Substitutions in a minibinder against precorrin-6x reductase

The target is the precorrin-6x reductase CbiJ/CobK/protein CbiD multi-domain protein from Bacteroidales, possibly just one domain of it.

Target sequence: MALLHPDVPLTVTVSVPGGEEIAARTFNPRLGIVGGISIVGVSGIIKPFSKDSFVGSIRKCMQVAVASGAERVVINSGAKSERFVRAIYPELPPQAFVEYGNYIGDTISIAAELGVARLTLGVMIGKAVKLAAGRLDTHSRQATMDKDFIASMLAEAGCTAGVISAARGITLARELWTIVPQERLGDFCRVVISHCMDYCRPLLPDGELTVLLIDESGRCFSA

Starting binder, 92 residues: MEFVITILGYPVRVEVEIRLERNEGGELYWEVTIYAYVYENEEDLERDEPPYIIIAEEPYDPDDDDADDVKKEAAKLLARVLAVLYELLRGR

Modelled complex:
Amino acid sequence: MALLHPDVPLTVTVSVPGGEEIAARTFNPRLGIVGGISIVGVSGIIKPFSKDSFVGSIRKCMQVAVASGAERVVINSGAKSERFVRAIYPELPPQAFVEYGNYIGDTISIAAELGVARLTLGVMIGKAVKLAAGRLDTHSRQATMDKDFIASMLAEAGCTAGVISAARGITLARELWTIVPQERLGDFCRVVISHCMDYCRPLLPDGELTVLLIDESGRCFSA
Amino acid sequence: MEFVITILGYPVRVEVEIRLERNEGGELYWEVTIYAYVYENEEDLERDEPPYIIIAEEPYDPDDDDADDVKKEAAKLLARVLAVLYELLRGR
Repeated sequence: MALLHPDVPLTVTVSVPGGEEIAARTFNPRLGIVGGISIVGVSGIIKPFSKDSFVGSIRKCMQVAVASGAERVVINSGAKSERFVRAIYPELPPQAFVEYGNYIGDTISIAAELGVARLTLGVMIGKAVKLAAGRLDTHSRQATMDKDFIASMLAEAGCTAGVISAARGITLARELWTIVPQERLGDFCRVVISHCMDYCRPLLPDGELTVLLIDESGRCFSA
Repeated sequence: MEFVITILGYPVRVEVEIRLERNEGGELYWEVTIYAYVYENEEDLERDEPPYIIIAEEPYDPDDDDADDVKKEAAKLLARVLAVLYELLRGR
């Protein structure tokens, strides 16, 4: 868990208006955080992390992956997709898996710089539709779904106007797994992957890039 | 979540917060915030002297991360904070 390996399980409560809760109440945000949050920029406050610092951490992880001697490096967004890509490549050492978080473009560029010959990009639908629209930085605070572009991909995949209309009403990209009919799903996934590849391929000109689009159950699609 | 640890002799109070927030487009995202309050010594902690405050926050996509997944992401972010703290305090 942590570098110091505290033997305390990380118990976290998150409150969602009108929804499921995961506990963050033990930290009591109304009592413990009010004064600390509003004083950013006062003497003694340090914000050590930037995009550059996270990308630097990705570089260190990629260097370890290359040093491991694995035949392939696999990159994924986070904990959920990590479970899925590890199941797809069970023989790869743990070091061969590198988390890109929000920084798909920077991660691929680093892999290219370090001479990675075979790279697998594991991506779930939320980041996939943003990447397909050209977003190499999918920072969730800032990057939003382009529903017009999603509609264009559905049309490209041969989906009906009814399917396209339904897709315009989504609030989470994972709804597309239900909205796209089974007979069109393969074509839609290929369209999404093709667009993702168009933006990612130039970043790895001398290596083999594989894009895996992963659904909610860990089923993957490739082109 | 809140706890106190000691790094290189410095008491550090840590708070971990996970919230659902909305971006400009109204889309939900997870916001993980780590606060680390670094005190010069135990007496300063007990007297609530002004600490150095380290703040780290990172958003996570609900399409990528379920509630249990974001807890794992919070643990990873905490590990990065602790590594930075170790380096900062070692340099003193």

All structures and binding effects here are computed, not measured, and may be mistaken.

Trial 1 makes I18->D + K72->E in the binder and is predicted to be worse than the incumbent, the best design so far, which here is the starting one. Helix residue K72 rests on target A79, close to the like charge of target R83. Glutamate might seem a better neighbor for arginine, but E72 finds no stable partner and the pose shifts. Strand position 18 has no lasting target contact in either form, so any cost of the aspartate is probably indirect.

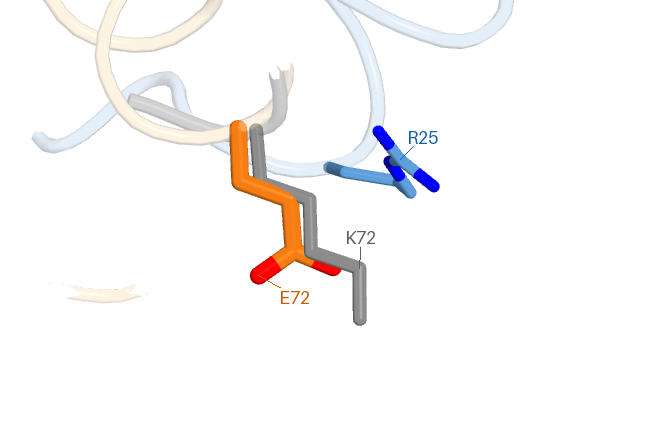
K72->E near target R25, with the old side chain gray, the new one orange and target residues blue. These views use one predicted model apiece and draw its polar contacts as dashes; only those that persist from model to model count as bonds in the text.

Trial 2 tries Y52->L + D63->E, and binding is expected to decrease relative to the incumbent. L52 lies against target I46, where the tyrosine only grazed target G44. In the binder's acidic loop, E63 keeps the aspartate's hydrogen bonds to the backbone of target A173 and R174, but loses the salt bridge to R174 and the packing on G126. Binder D64 also leaves target K127. The longer acid may fit this site poorly, though the leucine could share the blame.

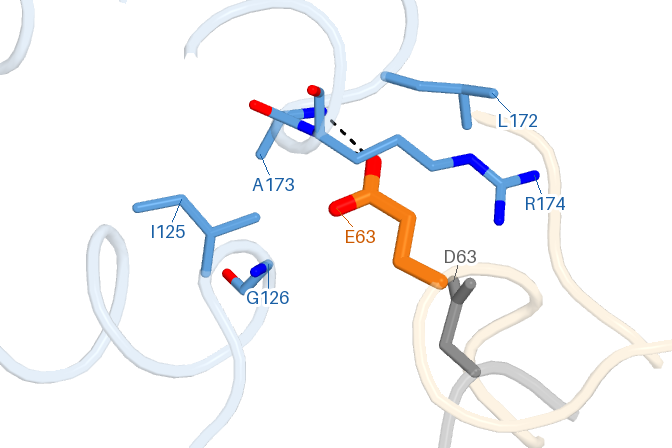
D63->E beside target G126, L172, A173 and R174.

In trial 3, K72->E + E73->A, predicted affinity sinks far below the incumbent's, and no reliable pose emerges. Binder E73 packs on target G78 and hydrogen-bonds to the backbone of target A79, a bond that alanine's side chain cannot make. Since K72->E does less harm in trial 1, losing this polar anchor plausibly adds to the damage.

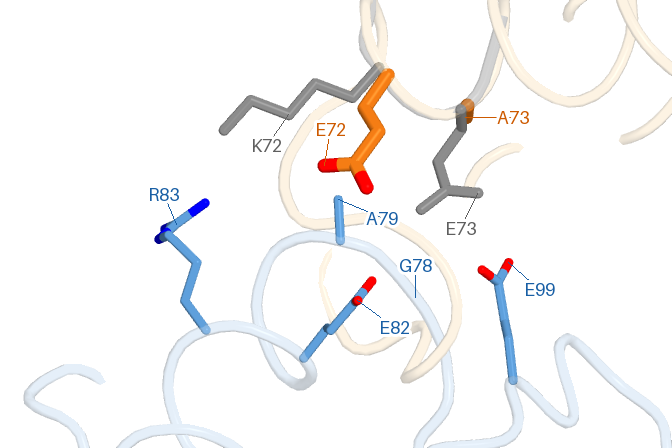
K72->E + E73->A with target G78, A79, E82, R83 and E99.

Following E15->T + D48->G + K71->A in trial 4, the target is predicted to be bound about as well as by the incumbent. None of these binder positions, in a strand, a loop and the helix respectively, touches the target consistently before or after. The pose shifts and binder D66 stops packing on target K80, with little apparent consequence. The substitutions are not kept.

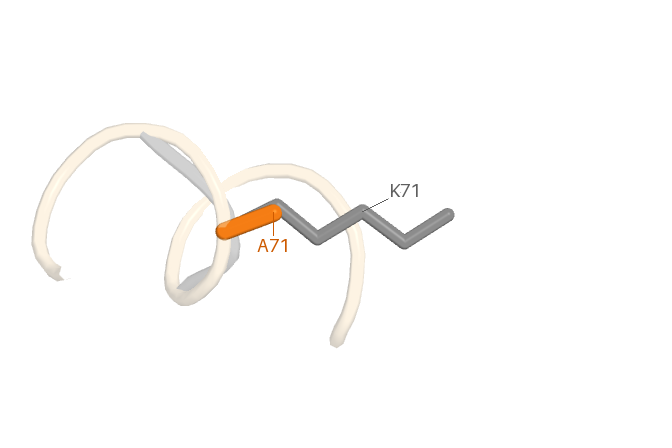
K71->A, with no target residue near enough to be drawn.

After Y37->N + D63->K in trial 5, the computed affinity is much lower, and the binder cannot be placed with confidence. Lysine puts a positive charge where D63 pairs with target R174 and accepts backbone hydrogen bonds, which is the likelier cause. Strand residue Y37 has no regular target contact, although replacing it could disturb the binder's own fold.

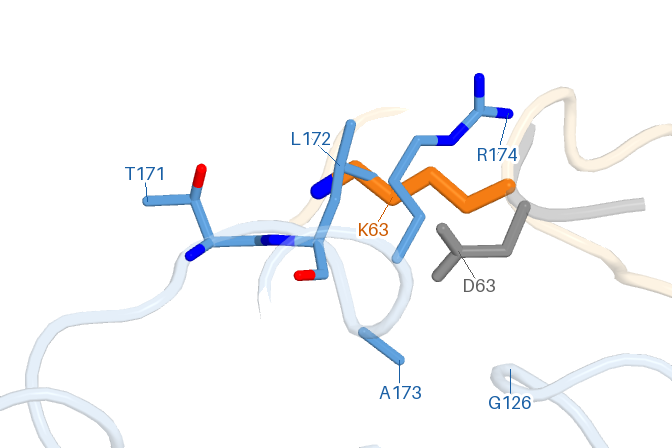
D63->K among target G126, L172, A173 and R174.

Trial 6, E2->L + D66->W, is predicted to be far worse than the incumbent and gives no dependable pose. Binder E2 has no settled partner on the target, whereas loop residue D66 forms salt bridges with target K80 and R174. Tryptophan removes that charge and adds a bulky ring in a polar region, and either could explain the result.

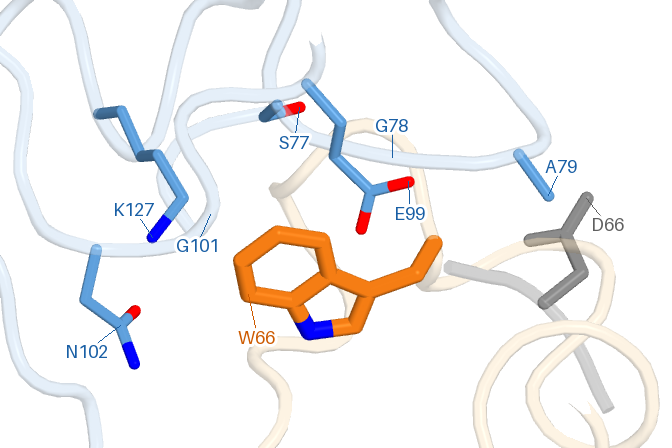
D66->W near target S77, G78, A79 and K127.

With L20->V + E58->V in trial 7, binding is expected to weaken. Both positions lie in binder strands, but only E58 engages the target, packing on F54, and the shorter valine loses that contact. In the shifted pose, binder E57 gains a salt bridge to target K47 while binder D66 loses its bridges to target K80 and R174. The cost may therefore extend beyond the substituted sites.

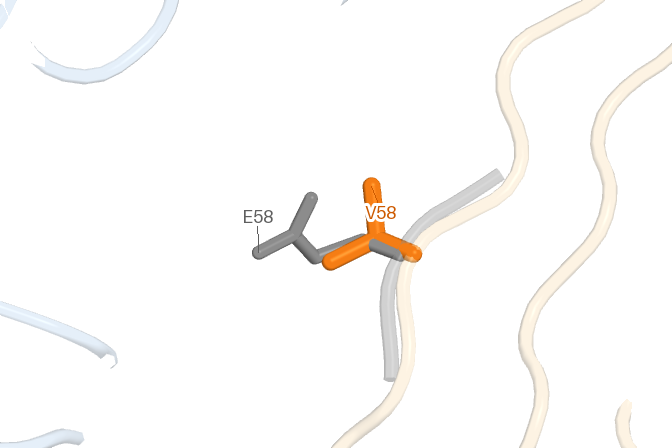
E58->V, with no target residue within drawing range.

For trial 8, M1->T + E31->F, predicted affinity stays roughly level with the incumbent's. The binder gives up M1's packing on target L10 and strand residue E31's salt bridge to target R141, and neither replacement finds a partner. New hydrogen bonds from binder Y29 to target K130 and binder E58 to target Y103 may compensate. The lost contacts appear dispensable in this setting, but the incumbent stays.

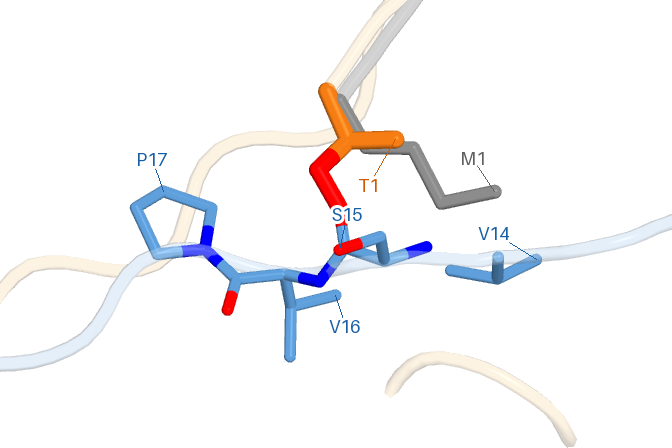
M1->T near target V14, S15, V16 and P17.

Following D64->Y + K76->F in trial 9, the target is predicted to be bound far less well, with no convincing pose. Binder D64 hydrogen-bonds to target S77 and pairs with target K127, while helix residue K76 bridges to target E82 and E99. Aromatic rings can replace neither set of charge pairs, and the trial cannot separate the two losses.

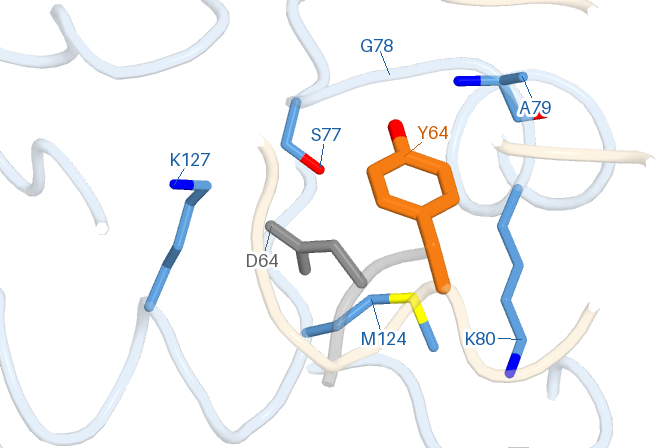
D64->Y with target S77, K80, M124 and K127.

After A79->L + R80->V in the binder's helix in trial 10, modelled affinity is much lower. R80 lies against target F49 and F54 and hydrogen-bonds to target S57, using both its long aliphatic stem and its polar tip. Valine has neither and makes only glancing contacts. L79 reaches target F27, which the alanine did not, but the pose moves and binder I53 loses its backbone pairing with target I46. The added hydrophobic contact seems a poor exchange.

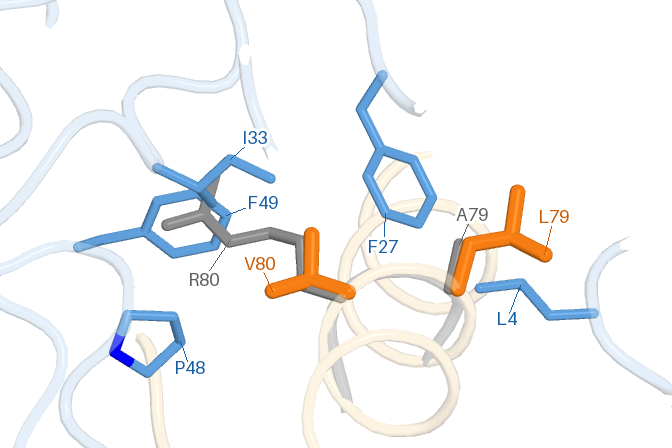
A79->L + R80->V with target L4, F27, I33, P48 and F49.

Trial 11, E17->K + E31->S + D65->S, is predicted to be far worse than the incumbent, and its pose is unresolved. Binder E17 has no persistent contact, D65 only brushes target A79 and K80, and E31's bridge to target R141 is lost without evident cost in trial 8. The contacts do not explain so large a drop. All three substitutions make the binder less negative, which may matter against a site rich in lysine and arginine.

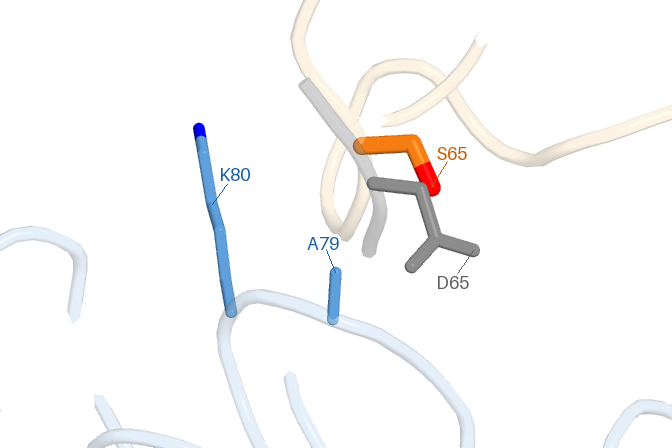
D65->S beside target A79 and K80.

Once L20->Y + E57->F + D64->V are made in trial 12, binding is expected to fall sharply, and no trustworthy pose remains. In the binder's strands, L20 does not engage the target and E57 just skims target R141. Valine at 64 cannot keep the polar links to target S77 and K127. As in trial 9, losing D64 coincides with a large drop, though the new aromatics could also strain the binder.

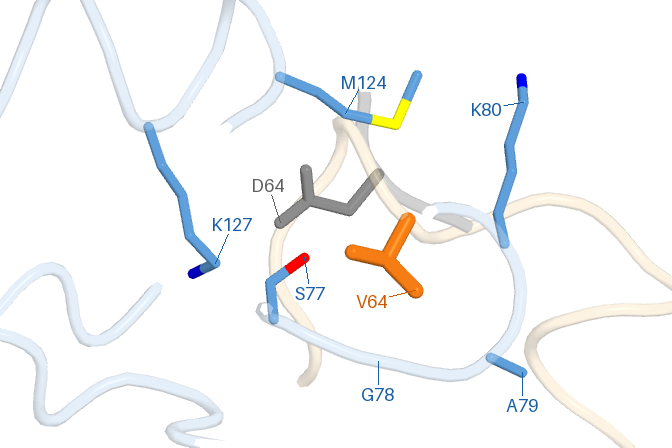
D64->V with target S77, K80, M124 and K127.

In trial 13, T33->N + K76->R, predicted affinity rises above the incumbent's. R76 keeps the salt bridges to target E82 and E99 and adds packing on target A79, plausibly because arginine reaches farther and has a broader charged head. Strand position 33 stays out of steady contact, though an indirect contribution is possible. The strand pairing also slides, with binder I53 now bonding to the backbone of target K47 and leaving that of G44 and I46. This variant becomes the incumbent.

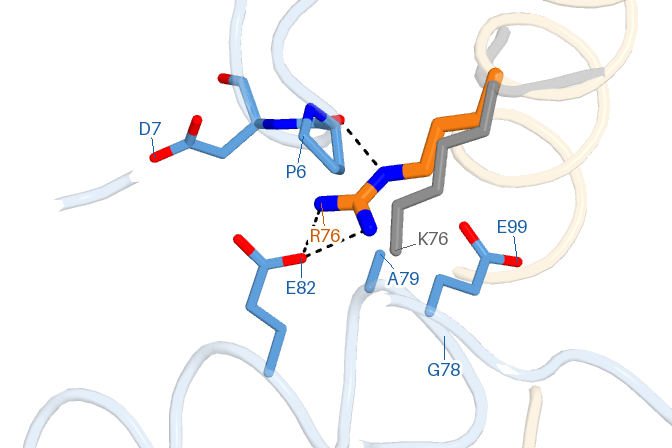
K76->R with target G78, A79, E82 and E99.

Following P62->V + D68->A + E73->Q in trial 14, the target is predicted to be bound better than by the incumbent. Q73 preserves the contacts with target G78 and A79 and turns a like-charge encounter with target E99 into a hydrogen bond. Loop residue V62 keeps its backbone bond to target R174 and packs on target L172, which the incumbent's proline does not. Position 68 has no stable contact either way. Relieving the repulsion and adding packing could both help, and all three substitutions are carried forward.

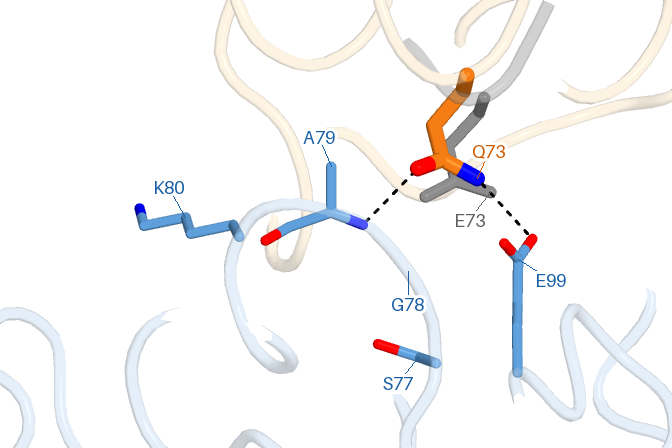
E73->Q with target G78, A79 and E99.

After I54->Y + Q73->K + R76->F in trial 15, the computed affinity is far lower, and the binder adopts a different pose. Y54 gains packing on target I46. K73 forms a salt bridge with target E99 but loses glutamine's hold on target G78 and A79, and F76 retains none of arginine's contacts. Phenylalanine at 76 again accompanies a large loss, as in trial 9, suggesting that the acidic patch needs a cation at this position.

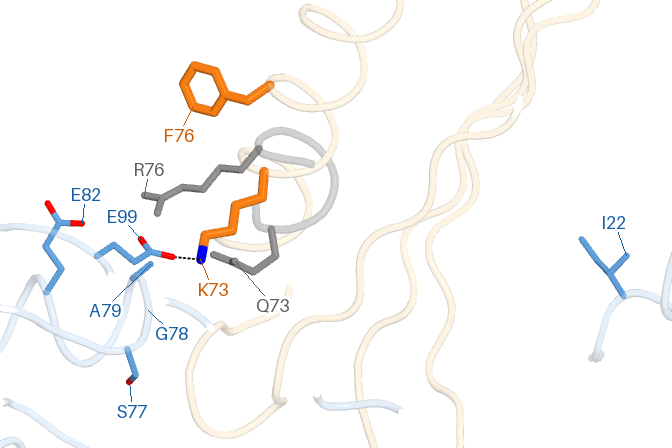
Q73->K + R76->F with target G78, A79, E82 and E99.

Trial 16, Q73->E + R80->A, is predicted to be far worse than the incumbent. E73 brings back the repulsion with target E99. A80 still touches target F49 but gives up arginine's contacts with target F54 and S57 and the salt bridge it has by now formed with E99. That acid thus loses a countercharge and gains an acidic neighbor. Together with trial 10, this points to a need for a long, basic side chain at 80.

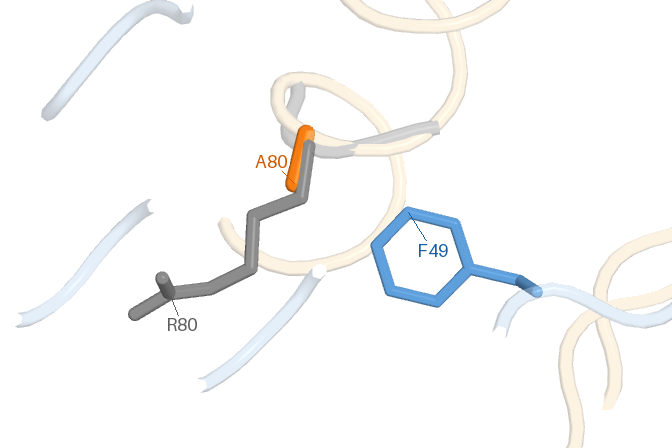
R80->A beside target F49.

With E27->Y + E31->R + V84->I in trial 17, binding is expected to decrease greatly, and no credible pose is found. Binder E27 packs on target T144 and M145 and hydrogen-bonds to the M145 backbone, a fit that tyrosine is unlikely to copy. R31 would face target R141 with a like charge, and I84 enlarges a helix residue already resting on target F49. Any of these could contribute.

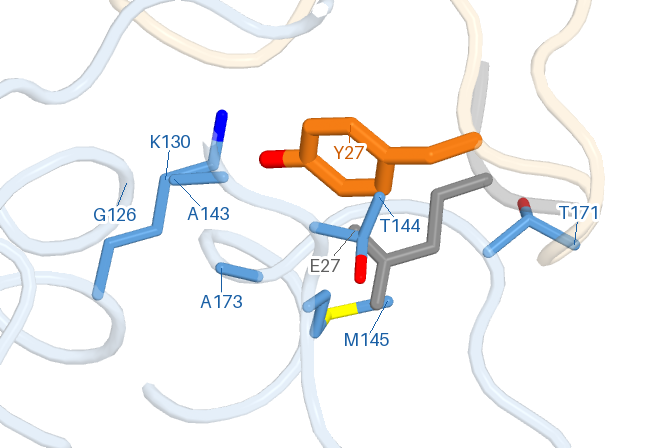
E27->Y with target K130, T144 and M145.

In trial 18, P51->L + E87->D, predicted affinity rises above the incumbent's. L51 makes a backbone hydrogen bond with target I45, which the proline only grazed. Proline lacks an amide hydrogen and restricts the backbone, so replacing it plausibly extends the strand pairing. On the helix, D87 forms a salt bridge with target K60 that the longer glutamate did not hold, and binder I54 now packs on target K47. The credit cannot be divided, and both substitutions are kept.

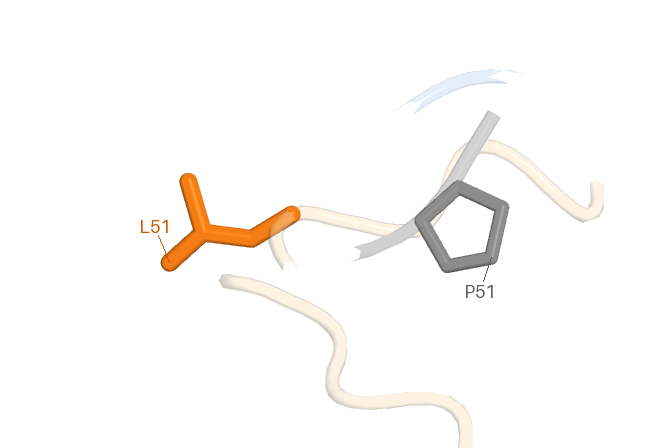
P51->L, with no target residue close enough to show.

The best design overall is the trial 18 variant, carrying T33->N + P51->L + P62->V + D68->A + E73->Q + K76->R + E87->D. It is predicted to bind far better than the starting binder, and its interface is modelled with confidence.

Final binder: MEFVITILGYPVRVEVEIRLERNEGGELYWEVNIYAYVYENEEDLERDEPLYIIIAEEPYDVDDDDAADVKKQAARLLARVLAVLYDLLRGR

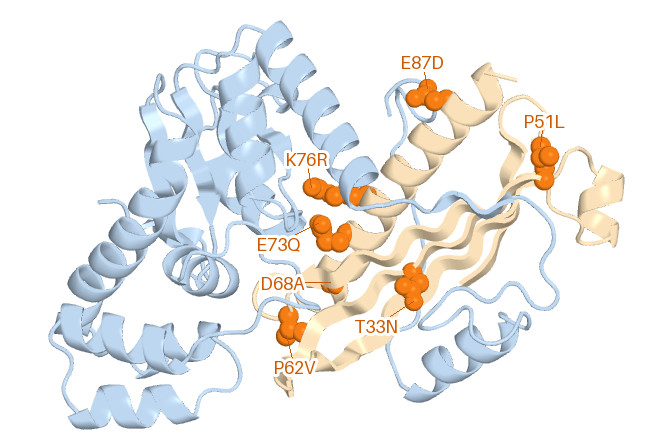
The final complex, with the target pale blue, the binder pale orange and side chains that differ from the start as orange spheres.

The predictions favor a binder that pairs a strand with the target's backbone at I45, K47 and F49. Binder L51, I53 and I55 do this, with no proline at 51. Alongside, hydrophobic binder residues A56, L77, V81 and V84 cover target F49, and L77 and E58 reach target F54.

On the helix, the predictions favor arginine at 76 for target E82 and E99, and arginine at 80 to lie across target F49 and F54 while reaching S57 and E99. Position 73 seems best served by a neutral polar side chain, such as glutamine, that bonds to the target A79 backbone without repelling E99. Aspartate at 87 suits target K60.

The target's basic face calls for short acids in the binder's loop: D63 at target A173 and R174, D64 at S77 and K127, and D61 at K127 and K130. Valine at 62 adds packing on target L172, and E27 holds target K130 and the M145 backbone.

The predictions disfavor lengthening D63 or reversing its charge, hydrophobic residues at 64 or 66, phenylalanine at 76, small residues at 80 and broad removal of negative charge. Every trial combines substitutions, so these preferences are inferences, best supported at 63, 64, 76 and 80, where separate trials agree.